User: The target is the flagellar FliJ protein from Comamonadaceae.

Target sequence: MADPRGFNDTLAPVRQRAQWQLDEALAKLAGLCTQLGAARHTLTALEQRAREQAAHAGNAWRTRVDPSLQTRALHFLARVHSEQAAARLRIAELEQHESAARAESVKRQARLESLQRHRDEALGHFIQEQQRKDSVRADDDWLTRNPVTPRRSPP

Starting minibinder sequence: SSLIDEAIEKLKSMSPEEAKEYAGSMFPALIALAQEDDDDGPISWEEVKEFFKRAYEIIREKLAQ

Backbone model:
Amino acid sequence: MADPRGFNDTLAPVRQRAQWQLDEALAKLAGLCTQLGAARHTLTALEQRAREQAAHAGNAWRTRVDPSLQTRALHFLARVHSEQAAARLRIAELEQHESAARAESVKRQARLESLQRHRDEALGHFIQEQQRKDSVRADDDWLTRNPVTPRRSPP
Amino acid sequence: SSLIDEAIEKLKSMSPEEAKEYAGSMFPALIALAQEDDDDGPISWEEVKEFFKRAYEIIREKLAQ
Repeated sequence: MADPRGFNDTLAPVRQRAQWQLDEALAKLAGLCTQLGAARHTLTALEQRAREQAAHAGNAWRTRVDPSLQTRALHFLARVHSEQAAARLRIAELEQHESAARAESVKRQARLESLQRHRDEALGHFIQEQQRKDSVRADDDWLTRNPVTPRRSPP
Repeated sequence: SSLIDEAIEKLKSMSPEEAKEYAGSMFPALIALAQEDDDDGPISWEEVKEFFKRAYEIIREKLAQ
């Protein structure tokens, strides 16, 4: 990578801070995605358990009508329904947090990219100015070797 | 709901053995419907519980005859 002698990258600390802020935002987003996956898995497991218990109760009805089994099955299904409702609320909360974290990550990425473009532009201008100075120096050396017009010494 | 009312009327017209088989198959189906993400769908949890209670009473009466 070209790192021309004399280029002063005065915004490097700001760009480094922007990189750290992006890394932090991405880590938070990844954590929320993990929590959301776990919460969705919990809801799916609760739904499957409820279906399994309902099938068990239905099979028991096919062989006998037992009021104790019916009462216990109803209590279990009511509890699982309550747990499913709580899981759905948790998922909704995490989805809101994930959406906000994703938007923040996009914002941090755009900020970092803007700072990187500014550095690249400043570096390009620095390189062009060095090339101009080198050309002027070469022309001066030619005129010194073959003087046809008086030269001016720069101060 | 009209689904629960229809199921109960059908159950009343069955033999005791047919009623046990029908109610046994209806419980998991109704639970699956009540578990859909939209709880204001075709069946609520309260309606499933009501079916469960009423079906038990009807089948018990059939078996007592």

Reply: All structures and outcomes here come from computation, and none has been measured in an experiment.

User: What happens with p.Glu21Asn and p.Ala23Glu, in the binder's second helix?

Reply: This candidate underperforms the starting design in silico by a wide margin, and no reliable complex is predicted. Originally, Glu21 forms a salt bridge with target Arg62, and Ala23 rests against target Trp61. Removing that charge pair or placing a carboxylate beside the indole could be responsible.

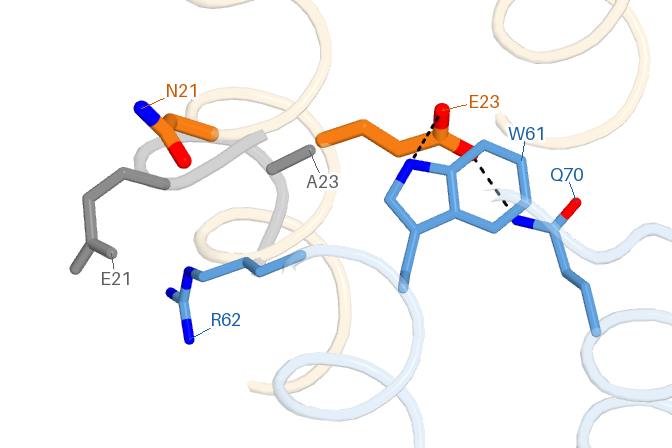
Edits p.Glu21Asn and p.Ala23Glu near target Trp61, Arg62 and Gln70, with old side chains gray, new ones orange and target residues blue. Throughout, dashed lines are the polar contacts of just the one model drawn; only those that persist from model to model count as bonds in the text.

User: And p.Glu21Ala with p.Pro28Gln, in the same helix?

Reply: The pair underperforms the start in silico. Ala21 gives up the salt bridge and only grazes target Arg62, while Gln28 lies against target Ala54 and Ala55 as proline does. Binder Gln35 also loses its hydrogen bond to the backbone of target Glu47, suggesting a small shift along the interface.

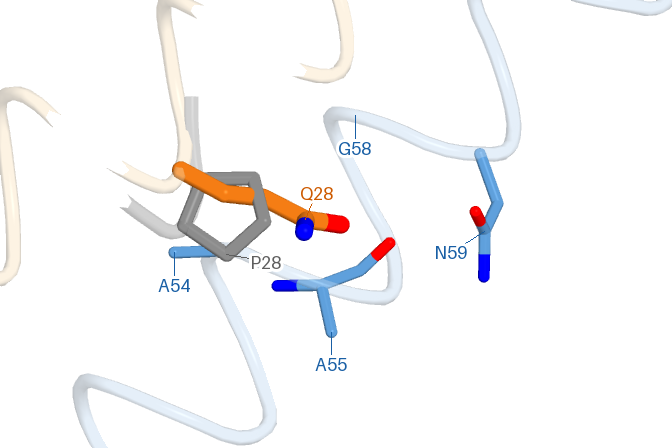
Edit p.Pro28Gln with target Ala54, Ala55, Gly58 and Asn59.

User: How about p.Lys20Thr in the second helix and p.Lys53Met in the third?

Reply: In silico, the candidate badly underperforms the start, with no dependable placement on the target. Lys20 originally meets Val65 in the target's loop, and Lys53 just brushes target Gln70 and Leu74. Such modest contacts do not explain so large a drop.

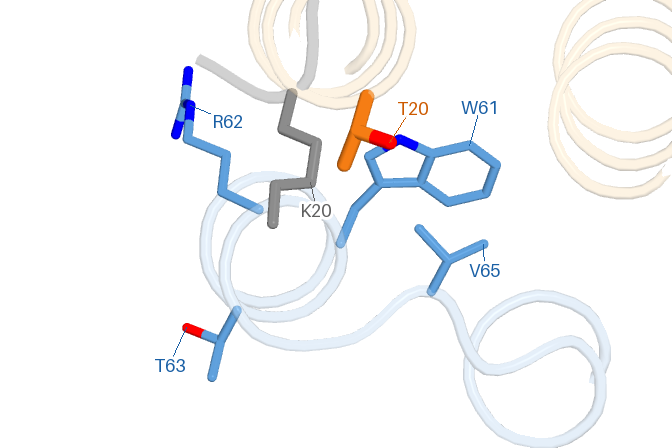
Edit p.Lys20Thr with target Trp61, Arg62, Thr63 and Val65.

User: What about p.Lys20Arg with p.Lys49Met, in the second and third helices?

Reply: This one outperforms the start in silico and becomes the running best. Arg20 lies against target Trp61 and Arg62, where lysine meets Val65. Position 49 trades target Leu74 for Leu77, and binder Lys53 picks up Leu74. Uncharged methionine plausibly suits this leucine-rich surface, though either edit could supply the gain.

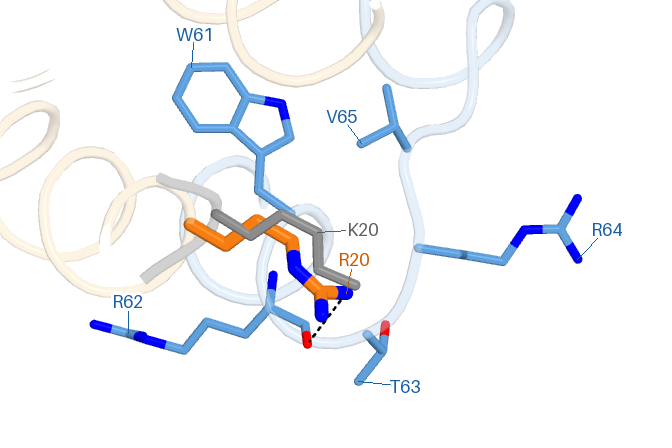
Edit p.Lys20Arg with target residues Trp61 through Val65.

User: What do p.Trp45Leu and p.Phe52Asn do in the third helix?

Reply: They heavily underperform the running best in silico. Leu45 keeps target His81 but exchanges Leu77 for Ala78. Phe52 spans target Ala57, Trp61, Gln70, Ala73 and Leu74, of which Asn52 retains only Gln70 and Leu74. A polar amide is probably ill suited to this largely nonpolar patch.

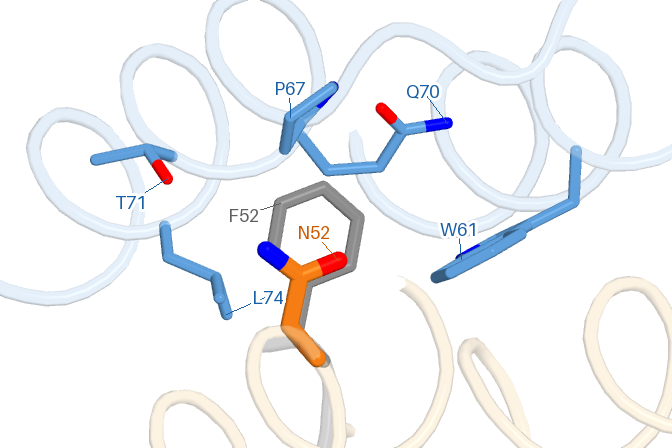
Edit p.Phe52Asn with target Trp61, Pro67, Gln70, Thr71 and Leu74, the old binder overlaid on the new pose.

User: And p.Phe27Ile, in the second helix, with p.Phe52Val?

Reply: The candidate outperforms the running best in silico, so both edits carry forward. Position 27 switches from target Ala54, Ala57 and Leu77 to Trp61. Val52 touches target Trp61, Leu74 and Leu77, giving up Ala57, Gln70 and Ala73. Binder Ile31 and Val48 gain target Leu77, and binder Trp45 gains target Val80. Smaller hydrophobic side chains may let the helices settle together more snugly.

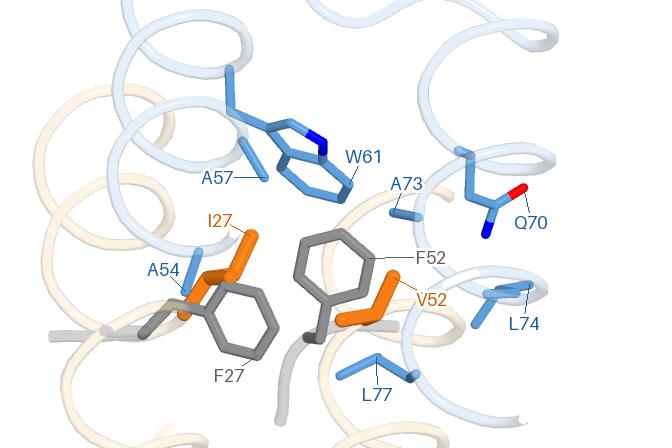
Edits p.Phe27Ile and p.Phe52Val with target Ala54, Ala57, Trp61, Leu74 and Leu77.

User: How do p.Lys53Trp and p.Tyr56Asn fare in the third helix?

Reply: They underperform the running best severely in silico, leaving the binding mode uncertain. Before the edits, Lys53 lies on target Leu74, and Tyr56 covers target Val65, Asp66, Pro67 and Gln70. A bulky indole might crowd the interface, or asparagine might sit poorly against the loop.

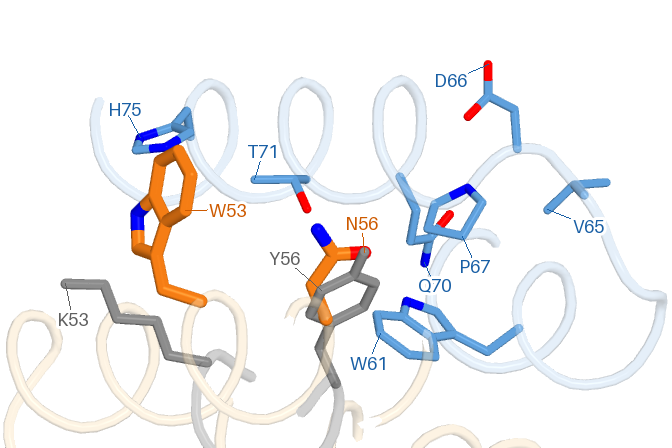
Edits p.Lys53Trp and p.Tyr56Asn with target Trp61, Val65, Asp66, Pro67 and Gln70.

User: What about p.Gly24Glu, in the second helix, with p.Val52Ala?

Reply: The candidate greatly underperforms the running best in silico and yields no trustworthy complex. Gly24 skims target Gly58, Trp61 and Arg62, so there may be little room for glutamate. Alanine could also be too short to replace Val52 against target Trp61, Leu74 and Leu77.

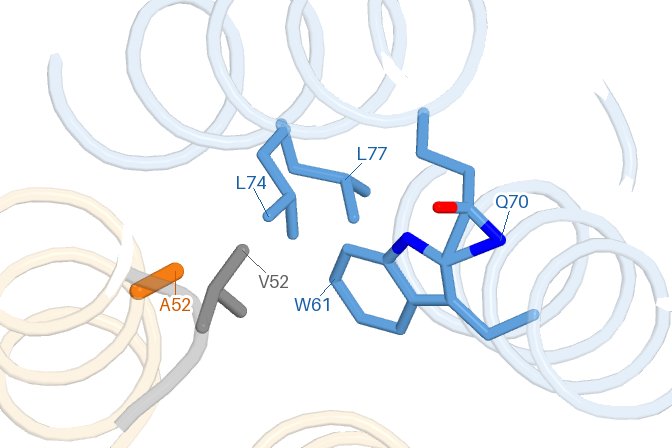
Edit p.Val52Ala with target Trp61, Gln70, Leu74 and Leu77.

User: And p.Arg20Leu with p.Gln35Ala, both in the second helix?

Reply: Together they underperform the running best by far in silico, with no convincing pose. In the running best, Arg20 hydrogen-bonds to the backbone of target Arg62 and touches Arg64 and Val65. Gln35 lies against target Glu47 and hydrogen-bonds to Gln84. Neither new side chain can hydrogen-bond, which may loosen both ends of the interface.

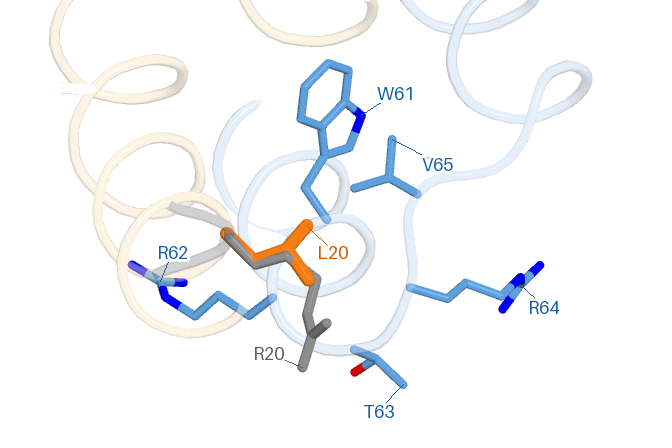
Edit p.Arg20Leu with target residues Trp61 through Val65, the variant overlaid on the earlier design's pose.

User: What comes of p.Ile31Val in the second helix and p.Trp45Phe in the third?

Reply: These edits outperform the running best in silico and are both kept. Val31 holds on to target Ala54 but loses Phe76 and Leu77. Phe45 meets target Leu77, Val80 and His81 just as tryptophan does, and binder Pro28 regains target Ala55. The contacts do not clearly explain the gain, though reduced bulk may ease the fit.

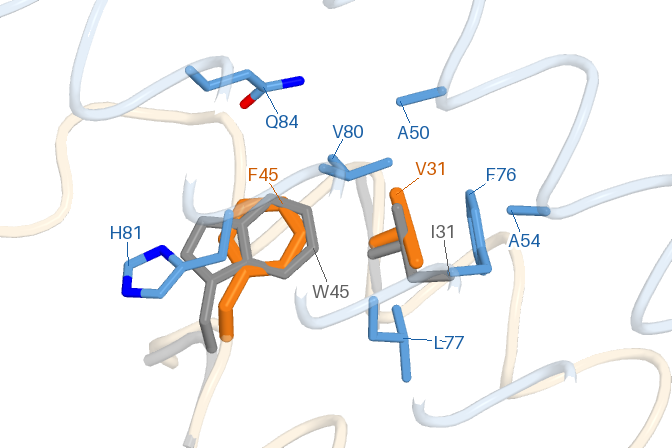
Edits p.Ile31Val and p.Trp45Phe with target Ala54, Phe76, Leu77, Val80 and His81.

User: How about p.Lys53Arg with p.Tyr56Ala?

Reply: The candidate roughly matches the running best in silico and is not adopted. Arg53 preserves the contact with target Leu74. Ala56 loses target Val65, Asp66 and Pro67 but keeps Gln70 and gains Trp61, while binder Arg60 forms a hydrogen bond to target Gln70. These gains may compensate, so the tyrosine ring appears dispensable here.

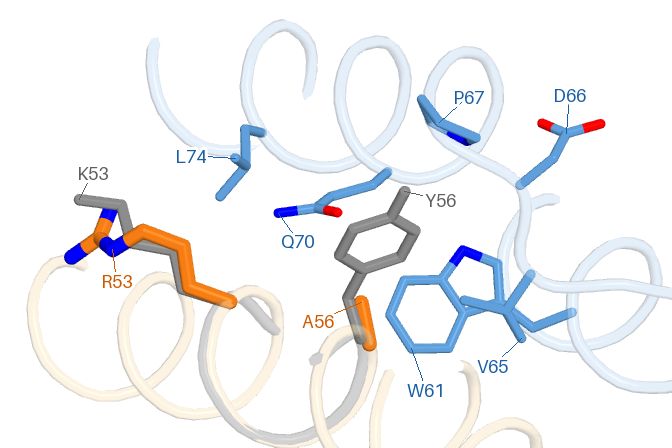
Edits p.Lys53Arg and p.Tyr56Ala with target Trp61, Val65, Pro67, Gln70 and Leu74.

User: And p.Arg20Glu with p.Ile59Leu, in the third helix?

Reply: In silico, the pair underperforms the running best by a large margin. Glu20 forms a salt bridge with target Arg64 but loses Val65 and the backbone hydrogen bond to Arg62. Leu59 keeps target Trp61 but also lets go of Val65. Even with another new salt bridge, from binder Asp37 to target Arg88, charge pairing seems not to offset the poorer fit around the loop.

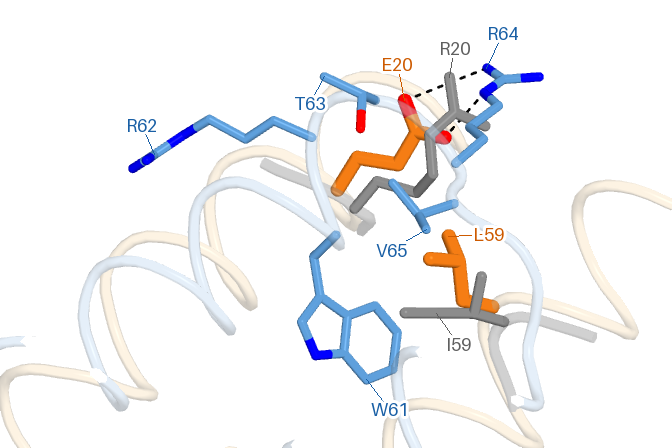
Edits p.Arg20Glu and p.Ile59Leu with target residues Trp61 through Val65.

User: What about restoring starting residues with p.Arg20Lys and p.Val52Phe?

Reply: The reversions underperform the running best in silico. Lys20 touches only target Val65, without arginine's hydrogen bond to Arg62. Phe52 adds target Gln70, Ala73 and Leu77 to valine's Trp61 and Leu74, and its backbone hydrogen-bonds to Gln70. Broader contact at position 52 does not make this candidate better, although the cost could lie in either edit.

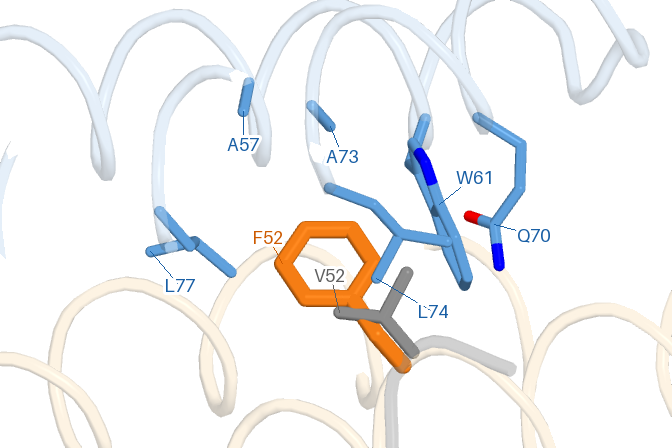
Edit p.Val52Phe with target Ala57, Trp61, Gln70, Ala73, Leu74 and Leu77.

User: And p.Gln35Asn with p.Val52Phe?

Reply: This combination sharply underperforms the running best in silico. Asn35 retains the hydrogen bonds to target Glu47, Gln84 and Arg88, but no longer nestles against Gln84. Phe52 again reaches target Gln70 and Ala73, while binder Val48 loses target Leu77. The drop exceeds that of the previous Phe52 candidate, hinting that glutamine's length matters, though position 20 differs too.

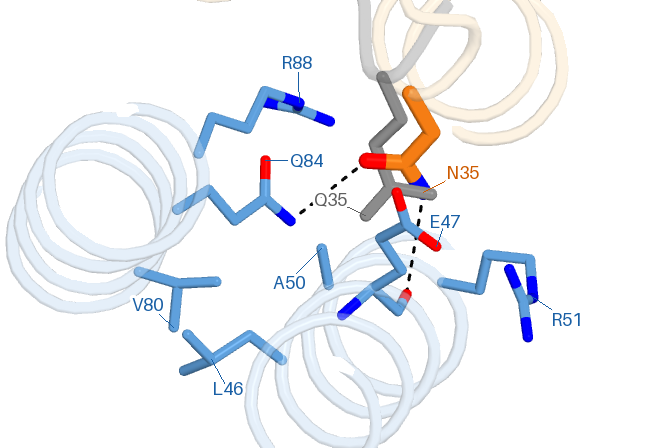
Edit p.Gln35Asn with target Glu47, Ala50, Val80, Gln84 and Arg88.

User: What happens with p.Ala23Trp and p.Gln35Tyr?

Reply: The candidate drastically underperforms the running best in silico, and its placement is unresolved. Ala23 normally sits against target Trp61, and Gln35 hydrogen-bonds with target Glu47, Gln84 and Arg88. A large ring could crowd either site, and tyrosine cannot reproduce the amide's bonding geometry.

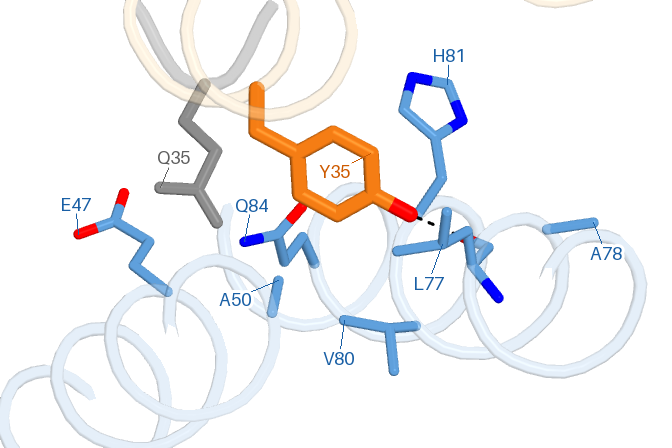
Edit p.Gln35Tyr with target Glu47, Ala50, Val80, His81 and Gln84.

User: How do p.Arg20Ser and p.Glu21Arg fare?

Reply: They come out about level with the running best in silico, which stays unchanged. Ser20 replaces arginine's loop contacts and its hydrogen bond to target Arg62 with a hydrogen bond to the backbone of target Trp61. Arg21 loses the salt bridge and hardly reaches target Arg62. That bridge therefore seems optional, so the earlier setbacks involving position 21 may owe more to the accompanying edits.

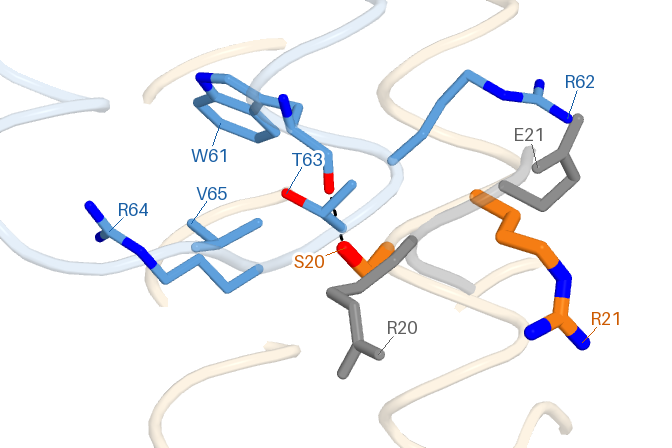
Edits p.Arg20Ser and p.Glu21Arg with target residues Trp61 through Val65.

User: And p.Pro28Leu with p.Tyr56His?

Reply: These underperform the running best by a long way in silico, with no credible complex. Pro28 lies against target Ala54 and Ala55, where leucine may be too bulky. Tyr56 covers target Val65, Asp66, Pro67 and Gln70, but since alanine is tolerated there, losing tyrosine alone is an unlikely explanation. Histidine's polar ring might itself fit poorly.

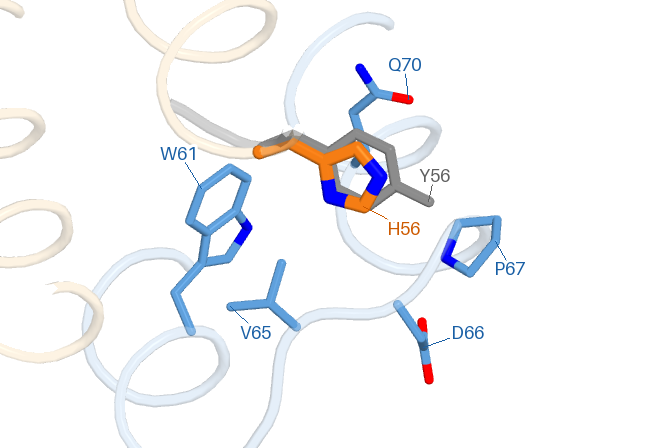
Edit p.Tyr56His with target Trp61, Val65, Asp66, Pro67 and Gln70, the variant overlaid on the earlier design's pose.

User: Which design is best overall?

Reply: It is the one combining p.Lys20Arg, p.Lys49Met, p.Phe27Ile, p.Phe52Val, p.Ile31Val and p.Trp45Phe. It far outperforms the start in silico, and its interface is predicted with confidence.

Final sequence: SSLIDEAIEKLKSMSPEEAREYAGSMIPALVALAQEDDDDGPISFEEVMEFVKRAYEIIREKLAQ

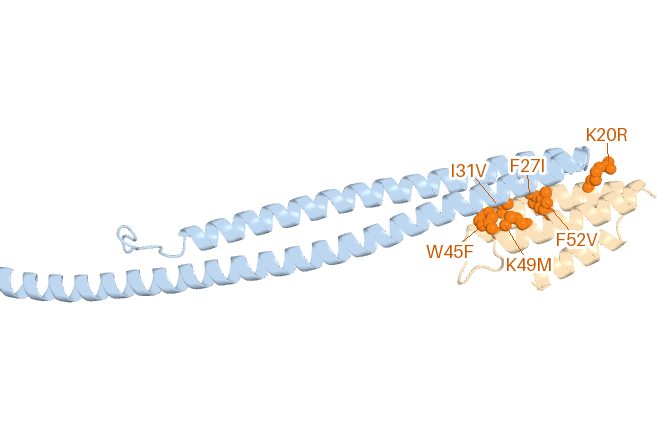
The whole final complex, with the target pale blue, the binder pale orange and side chains that differ from the start as orange spheres.

User: What does this target want from a binder?

Reply: The predictions favor a hydrophobic center of moderate bulk with hydrogen bonds at either end. Because edits come in pairs, individual preferences remain inferences.

Binder Ala23, Ile27, Val52 and Ile59 surround target Trp61, while Phe45, Val48 and Met49 cover target Leu77 and its neighbors. Branched aliphatic side chains are favored at 27, 31 and 52, an aromatic at 45, and compact residues at 23, 24 and 28.

At one end, binder Gln35 supplies a long amide that reaches target Glu47 and Gln84, and every candidate replacing it falls far behind. At the other, position 20 does best with a side chain that hydrogen-bonds to the target backbone at Trp61 or Arg62, as arginine and serine do. The Glu21 salt bridge and the Tyr56 ring look replaceable in some combinations.

The predictions argue against bulk or charge at binder positions 23 and 24, a polar or very small residue at 52, and asparagine or histidine at 56. Extra salt bridges or broader contact do not by themselves promise stronger predicted binding.